The residue to look at first on this target is a phenylalanine close to its C-terminal end. It sits on a helix with a glycine, a leucine and a valine nearby, so a binder meets an aromatic ring, some exposed backbone and a greasy strip all in one place. The target is an HTH arsR-type domain-containing protein from Halobacteria, and the binder is a 69-residue minibinder. The structures here are computed predictions, and the outcomes come from how good the modelled interfaces look; nothing was measured.

Target sequence: MATTQAPDEEAYADGTPIVELLGDSARVKLLSVFAGKRSREFTISELAENAGISRKSVYNHVDELVEFGVAQPIEAGSGTRYRTAETAVAQKLFELDGVTLQRLVE

Starting binder: NRKIDYKKEVKDLKIEDNLVSLILEGIRYEVLISDVGIQLFESDDNDITIAHKLDLAKFALKEYRKAKQ

Predicted complex (target, then binder):
Amino acid sequence: MATTQAPDEEAYADGTPIVELLGDSARVKLLSVFAGKRSREFTISELAENAGISRKSVYNHVDELVEFGVAQPIEAGSGTRYRTAETAVAQKLFELDGVTLQRLVE
Amino acid sequence: NRKIDYKKEVKDLKIEDNLVSLILEGIRYEVLISDVGIQLFESDDNDITIAHKLDLAKFALKEYRKAKQ
Repeated sequence: MATTQAPDEEAYADGTPIVELLGDSARVKLLSVFAGKRSREFTISELAENAGISRKSVYNHVDELVEFGVAQPIEAGSGTRYRTAETAVAQKLFELDGVTLQRLVE
Repeated sequence: NRKIDYKKEVKDLKIEDNLVSLILEGIRYEVLISDVGIQLFESDDNDITIAHKLDLAKFALKEYRKAKQ
């Protein structure tokens, strides 16, 4: 566990259970945002901010996460937003986040 | 990031079954502690930092375990 290794102004994903478990690649950082913030709807810019990666990186990865059932697109008047999907894959990711969180804070 | 003295700042702490409910800085948090881990929920959309989320989860877990002794 390494929350003290990240700067205080780091993105949400820097120090999440998923990133600590699986590594800090752009895809895993984005994955961790969906695991930890299931009730949120995000624009591309908000995903980039929360994941701590560029908007280009979000664009490069988000369709794959939709394909795997981690994320789902939401059509809005101002463009596409994304939220965590309602799939078995997303549910298991949520549970992994929760059990890993427990291991980090025990 | 500022330090929070959770024992002083937490209000309305309640533990029912596997749910720890509390108010911190005017926001209600619910922390579910079960065999599938810890899930933390807030009543309003706010941008809690991961550091604060981890600290709050740690606090809730300690209070939960104390209540179950």

That phenylalanine is F94 of the target. In the starting model, binder strand residues Q39 and F41 rested against it, while the neighbouring I38 paired backbone to backbone with target G98 and covered L101 and Q102. Further along, the binder's D45 and D47 formed salt bridges with target R40, and D47 also reached K37. The binder's long C-terminal helix did the rest: I50 and K53 met target Y12, L54, A57 and K58 lined up along L101 and V105, and R65 paired with E106. Each variant below was built on the best design so far, and its replacements stayed only if it became the new best.

The first variant carried I48M and L61K. Computed for I48M plus L61K: much weaker binding to the target. I48 sat in the loop before the helix and only grazed target Y12, while L61, on the helix, lightly touched V105 and E106. The model gave no trustworthy placement for the variant, so its new contacts can't be read. One plausible reason is that L61K put a charge beside greasy V105, but the two replacements weren't separated. The start remained the best design so far.

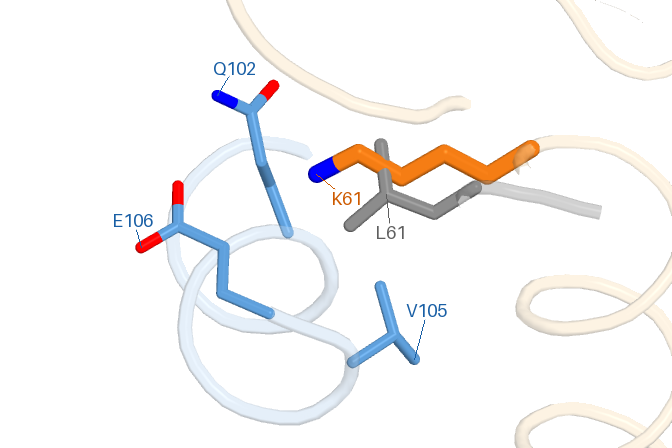
Close-up of L61K, with the old side chain in gray, the new one in orange and target residues Q102, V105 and E106 in blue. Here and below, any dashes link polar atoms that lie close in one sampled model; a bond that most other predictions lack is treated as absent in the text.

Next came a single replacement, L54M, on the binder's helix. For binding to the target, L54M was predicted to be beneficial. The old leucine lay against target V105 only; the methionine kept that contact and added L101 and L104. A likely reason is that methionine is long, flexible and nonpolar, which suits a greasy strip. Because this was the only change, the predicted gain belongs to it. M54 was carried forward.

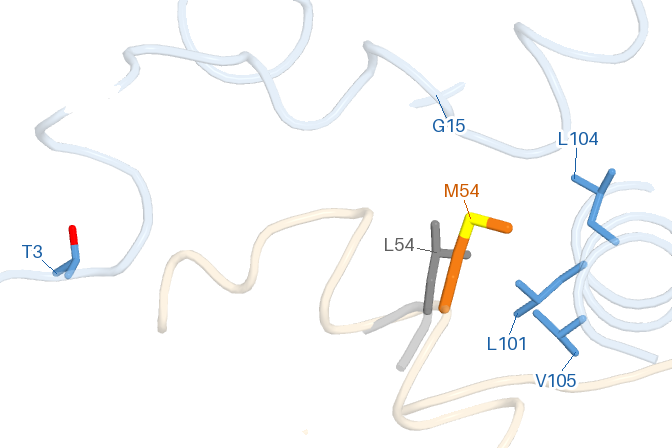
Close-up of L54M, with target residues T3, G15, L101, L104 and V105.

The following variant paired V36G, in the loop before the binding strand, with Q39H, on the strand itself. The V36G/Q39H variant is predicted to bind less strongly. V36 had rested on target E95, and G36 made only faint contacts with E95, G98 and V99. H39 looked good locally: it stayed against F94, reached G98, and its side chain hydrogen-bonded to the backbone of both. But the whole pose shifted, and at the other end I50 came away from Y12 while K53 lost its hydrogen bonds to Y12 and to the backbone of G36. Those distant losses may explain the result, though the pair can't be split. Neither replacement was kept.

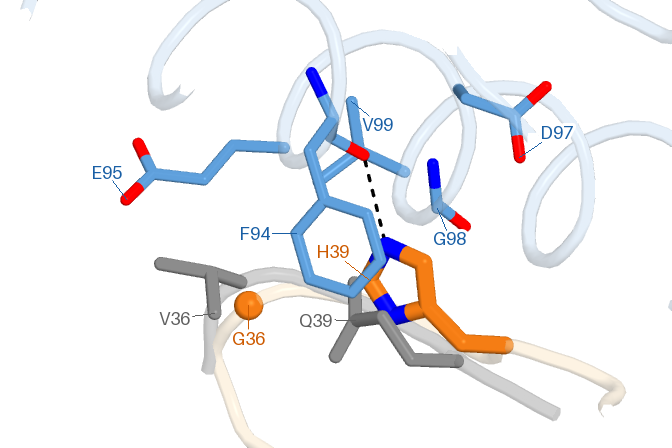
Close-up of Q39H and V36G, with target residues F94, E95, D97, G98 and V99.

S34A and I38R were then tried together. Computed for S34A plus I38R: much weaker binding to the target. S34, a loop residue, had lightly touched target Q102. I38 mattered more on paper, with its backbone pairing to G98 and its side chain lying over L101 and Q102. Again the model offered no dependable placement. I'd suspect the long, charged arginine, which is a poor swap for a greasy side chain beside L101, but that is an inference from a double change. Both original residues stayed.

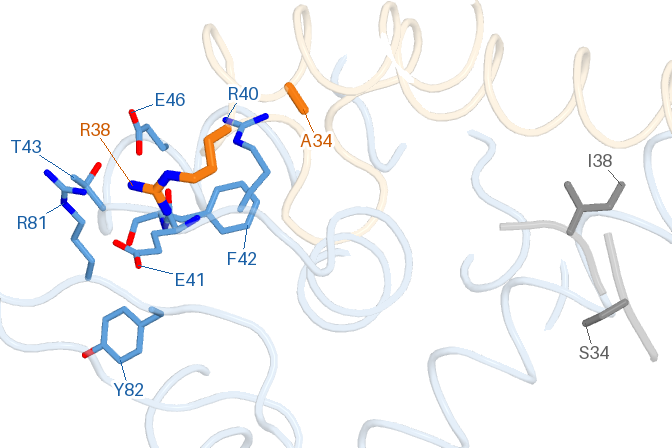
Close-up of I38R and S34A, with the variant laid onto the earlier design's pose and target residues R40, E41, F42, T43, E46, R81 and Y82.

The next variant combined L40V, on the binding strand, with D45N, in the loop after it. For binding to the target, L40V with D45N was predicted to be beneficial. L40 had no steady contact with the target, and V40 gained only a faint one with L101. D45 had held a salt bridge with target R40; N45, being uncharged, lost it and merely brushed the same residue. So the contacts don't explain the gain, and neither replacement can claim it. Both were carried forward, giving a best design so far with V40, N45 and M54.

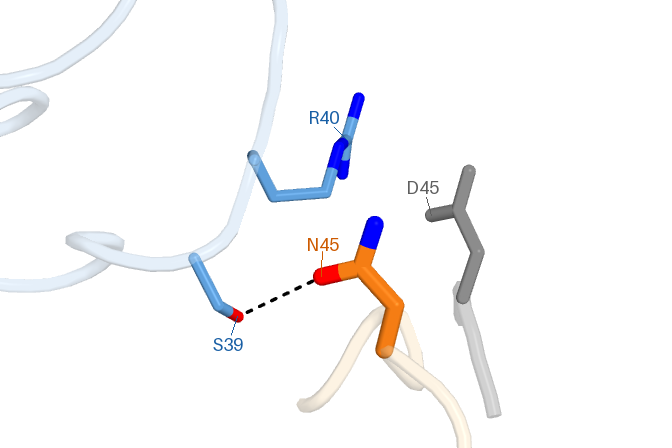
Close-up of D45N, with target residues S39 and R40.

Four replacements came next: S34A, I38T, D47Y and A57T. The S34A/I38T/D47Y/A57T variant is predicted to bind far less strongly. A34 lost the light touch on target Q102. T38 kept its backbone pairing with G98 and hydrogen-bonded to Q102 through both backbone and side chain, but it no longer covered L101. Y47 leaned on R40 without the salt bridge D47 had made. T57 kept its neighbours L101 and V105, and L61 picked up Q102. Trading greasy cover and a charge pair for polar contacts may have been a bad bargain, but four changes at once leave the blame open. None was kept.

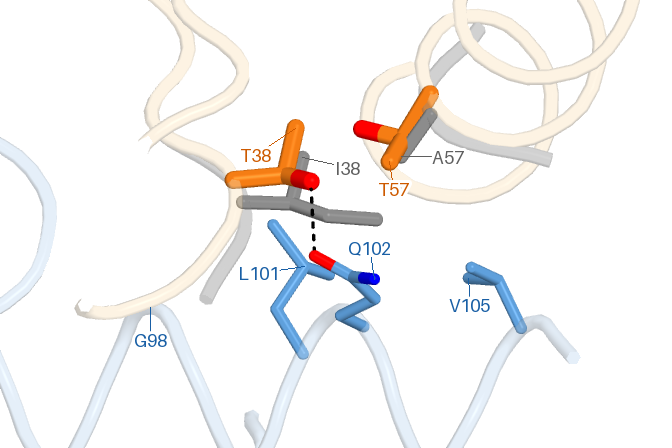
Close-up of I38T and A57T, with target residues G98, L101, Q102 and V105.

K53S and K58N, both on the binder's helix, made up the next variant. Computed for K53S plus K58N: much weaker binding to the target. The K53 side chain had hydrogen-bonded to target Y12 and to the backbone of G36, and S53 had no steady contact at all. N58 only skimmed V105, where K58 had lain firmly against it, and M54 lost V105 too. There were new polar contacts: D47 hydrogen-bonded to S39, and I48 paired with G36 through its backbone. They evidently didn't compensate in the prediction. Serine is probably just too short to do what lysine did at 53, although K58N may share the damage. The lysines stayed.

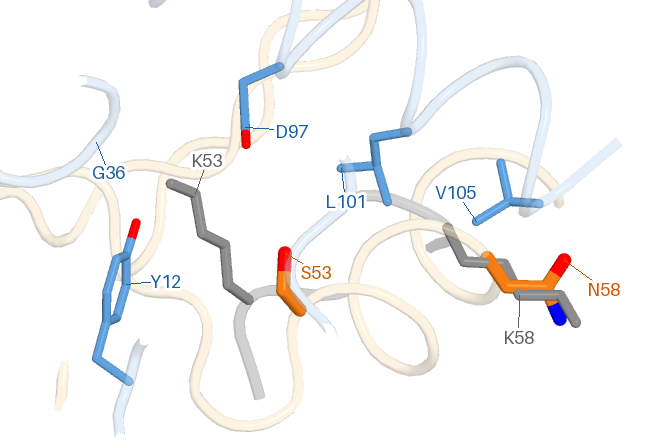
Close-up of K53S and K58N, with target residues Y12, G36, D97, L101 and V105.

The next variant put D35T, in the loop before the binding strand, together with N45D, which returned position 45 to its starting residue. For binding to the target, D35T with N45D was predicted to be inconsequential. T35 grazed target V99 much as D35 had. D45 regained its salt bridge with R40, yet the overall prediction hardly moved. Perhaps D47 already supplied the negative charge R40 needed. The best design so far kept D35 and N45.

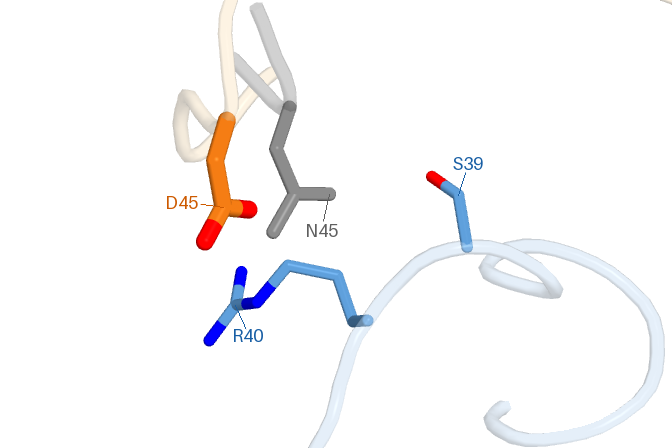
Close-up of N45D, with target residues S39 and R40.

V36I, G37M, N45D and M54L were then combined. The V36I/G37M/N45D/M54L variant is predicted to bind far less strongly. I36 left target E95 and only brushed V99 and Q102. M37 gained plenty, covering E95, G98 and V99 and hydrogen-bonding to Q102 through its backbone, where G37 had made only faint contacts. D45 touched nothing steadily this time, and L54 sat on L101 and L104 but lost V105. S34 and D35 also gained backbone hydrogen bonds to Q102, and K53 a salt bridge with D97. With so many new contacts, the contact list doesn't explain the drop; the bulk of methionine in place of glycine is one possible cause. All four were dropped.

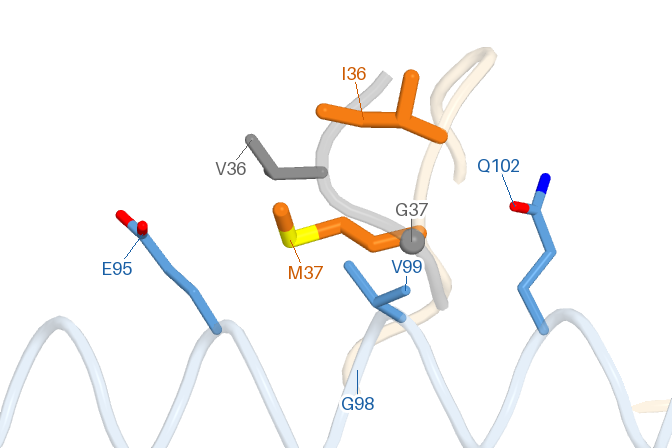
Close-up of G37M and V36I, with target residues E95, G98, V99 and Q102.

The next variant carried S34D and K58W. Computed for S34D plus K58W: much weaker binding to the target. D34 still grazed target Q102, as S34 had. W58 stayed against V105 and added E106, so the contacts, if anything, looked fuller. They don't account for the result. One possibility is that K58W removed a positive charge near acidic E106, but S34D changed charge as well and the two weren't tested apart. S34 and K58 remained.

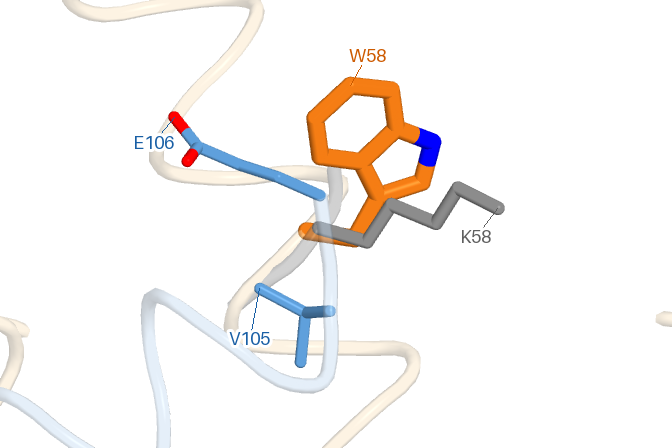
Close-up of K58W, with target residues V105 and E106.

Q39H came back in a set of four, with N46P, A51R and K58R. For binding to the target, Q39H with N46P, A51R and K58R was predicted to be beneficial. H39 kept contact with target F94, added G98, and its side chain hydrogen-bonded to the backbone of F94. P46, where N46 had made no steady contact, rested on R40 and hydrogen-bonded to K37 and R40 through its backbone, and I48 did the same to K37. R51 brushed E9, and R58 held V105 as K58 had. Histidine is both aromatic and polar, which plausibly suits a ring with exposed backbone beside it, but the gain belongs to the set. All four were carried forward, alongside V40, N45 and M54.

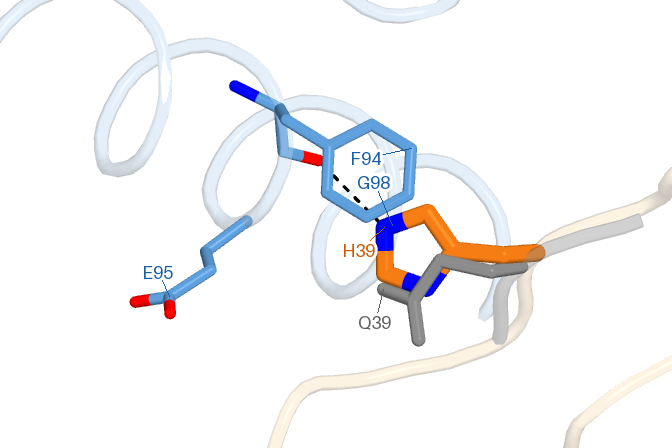
Close-up of Q39H, with target residues F94, E95 and G98.

On that new background came V36I, I38T, A57E and R58H. The V36I/I38T/A57E/R58H variant is predicted to bind far less strongly. Before the change, V36 lay on target E95, I38 on L101 and Q102 with its backbone paired to G98, A57 on L101 and V105, and R58 on V105. No reliable placement came out of the model, so what replaced those contacts is unknown. A57E put a charge where a small, greasy residue had faced L101 and V105, which is a reasonable suspect but not an isolated one. None was kept.

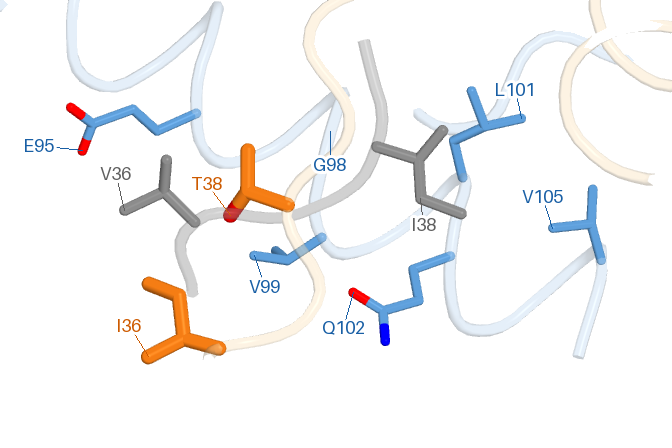
Close-up of I38T and V36I, with the variant laid onto the earlier design's pose and target residues E95, G98, V99, L101, Q102 and V105.

V36G was then tested alone. Computed for V36G: essentially unaltered binding to the target. V36 had rested on target E95, and G36 made only light contacts with E95, G98 and V99. The valine side chain seems to have contributed little on this background, perhaps because a greasy residue gains little from an acidic one. V36 stayed.

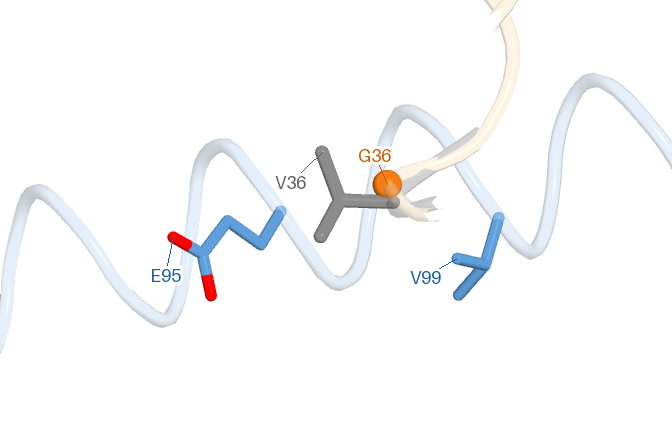
Close-up of V36G, with target residues E95 and V99.

Another single replacement followed, F59Y, on the helix. For binding to the target, F59Y was predicted to be inconsequential. Neither the phenylalanine nor the tyrosine had any steady contact with the target, and the two are similar in size and both aromatic, so little change is unsurprising. F59 stayed.

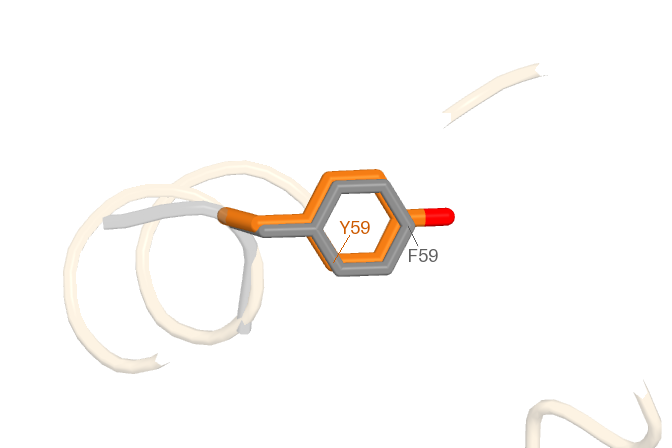
Close-up of F59Y, with no target residue close enough to be drawn.

V36G returned with E30R, on a strand away from the target. The E30R/V36G variant is predicted to bind less strongly. Position 30 had no steady contact before or after, and G36 now had none either. The binding strand rearranged: I38 gave up its backbone pairing with target G98 for contact with G98 and a backbone hydrogen bond to Q102, H39 lost F94 entirely, and V40 moved onto F94. V36G alone had been neutral, so suspicion falls on E30R, a full charge reversal, or on the combination. Both were dropped.

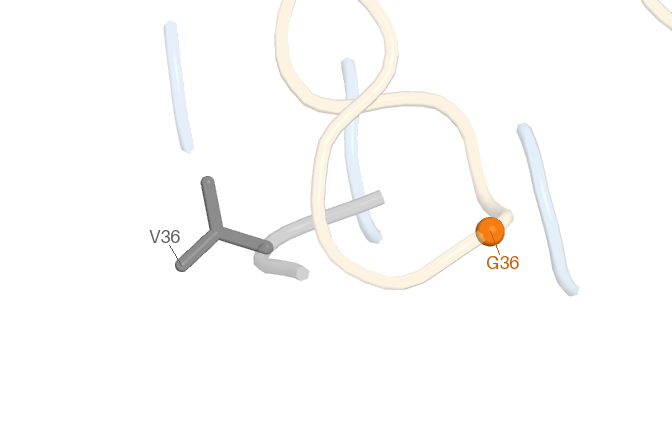
Close-up of V36G, with the old binder laid onto the new pose and no target residue close enough to be drawn.

K11R, in a loop, was the next single replacement. Computed for K11R: essentially unaltered binding to the target. Neither side chain had a steady contact with the target, and the positive charge was preserved. K11 stayed.

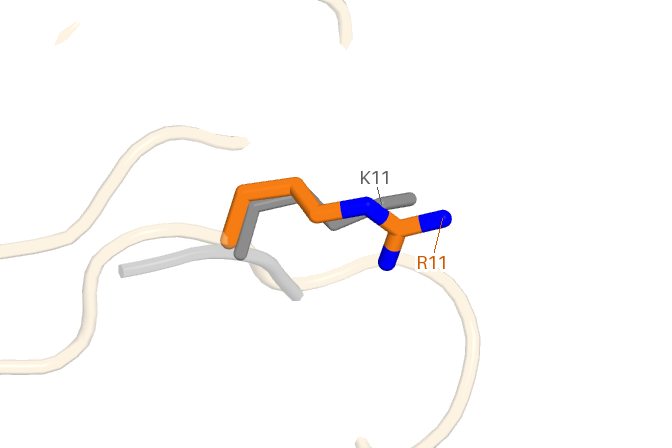
Close-up of K11R, with no target residue close enough to be drawn.

D17G and S34D, both in loops, were tried together. For binding to the target, D17G with S34D was predicted to be very harmful. Position 17 touched nothing steadily before or after, while D34 lost the faint contact S34 had with target Q102. The strand region shifted too: V36 left E95, and I38 lost its G98 pairing and its hold on L101, keeping only a backbone hydrogen bond to Q102. V40 moved onto F94 and F41 onto L101. The added negative charge at 34 may have contributed, but D17G can't be excluded. Neither was kept.

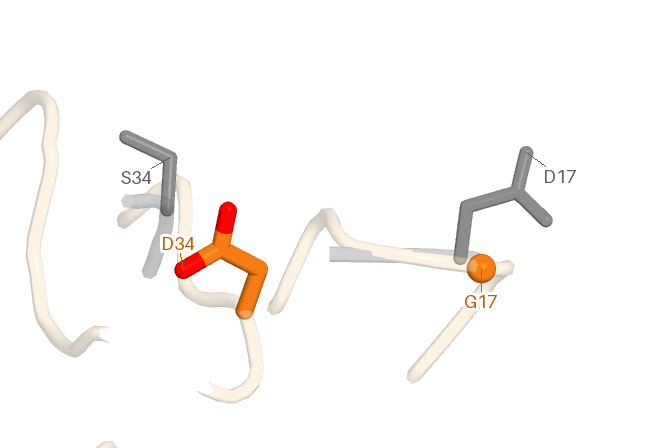
Close-up of S34D and D17G, with the old binder laid onto the new pose and no target residue close enough to be drawn.

Then came H39F, P46E, I50G and M54K. The H39F/P46E/I50G/M54K variant is predicted to bind less strongly. F39 covered target F94, E95 and G98 but lost the hydrogen bond to F94's backbone. E46 lost K37 and R40. G50 kept only a backbone pairing with Y12, where I50 had covered Y12, G15 and T16. K54 gained a salt bridge with E20 and touched L101 and L104, but no longer V105. K53 also lost its hydrogen bond to the backbone of G36. Glycine has no side chain to cover Y12, which may be part of the story, but the four changes can't be ranked. All were dropped.

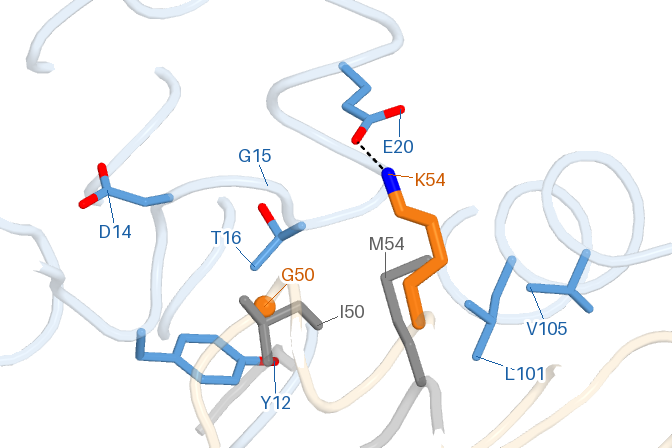
Close-up of I50G and M54K, with target residues Y12, D14, G15, T16, E20, L101 and V105.

That left the design with Q39H, L40V, D45N, N46P, A51R, L54M and K58R as the overall best. It was predicted to bind far more strongly than the start, through a confidently modelled interface.

Final binder: NRKIDYKKEVKDLKIEDNLVSLILEGIRYEVLISDVGIHVFESDNPDITIRHKMDLARFALKEYRKAKQ

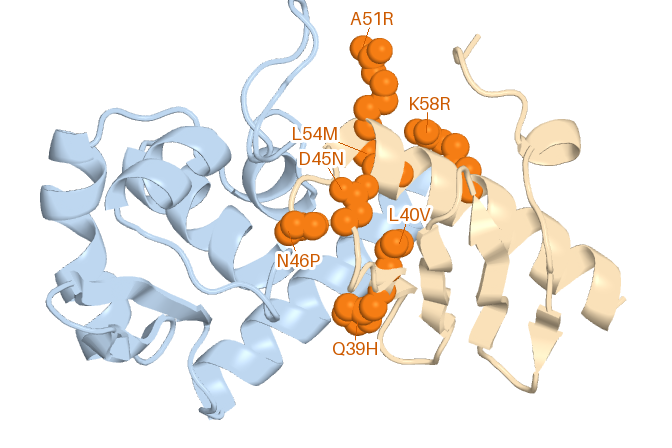
The whole final complex, with the target in pale blue, the binder in pale orange and the side chains that differ from the start as orange spheres.

So what does this target seem to want? The predictions favor a greasy residue at binder position 38, over L101 and Q102; arginine and threonine there appeared only in losing variants, though never alone. At 39, histidine fits F94 and the backbone beside it, but it lost in one pair and won in one set, so it depends on its company. Position 54 has the clearest evidence: in the predictions, methionine beat leucine by itself against the L101, L104 and V105 strip, and lysine there came only with a loss.

On the rest of the helix, the predictions favor a greasy residue at 50 and a lysine at 53 for the Y12 end, a small residue at 57, and a positive charge at 58, where asparagine, tryptophan and histidine all featured in losing combinations. R65 facing E106 was never varied. Near R40, they favor keeping D47 and the proline at 46; a second acid at 45 looked unnecessary.

Avoid charges pointed at L101 and V105, and be wary of changing S34 or G37, since every variant that did so fell well short in the predictions, always with other changes alongside. V36 tolerated glycine when tested alone. Finally, don't judge a variant by its contact list alone: several gained contacts and were still predicted to bind worse.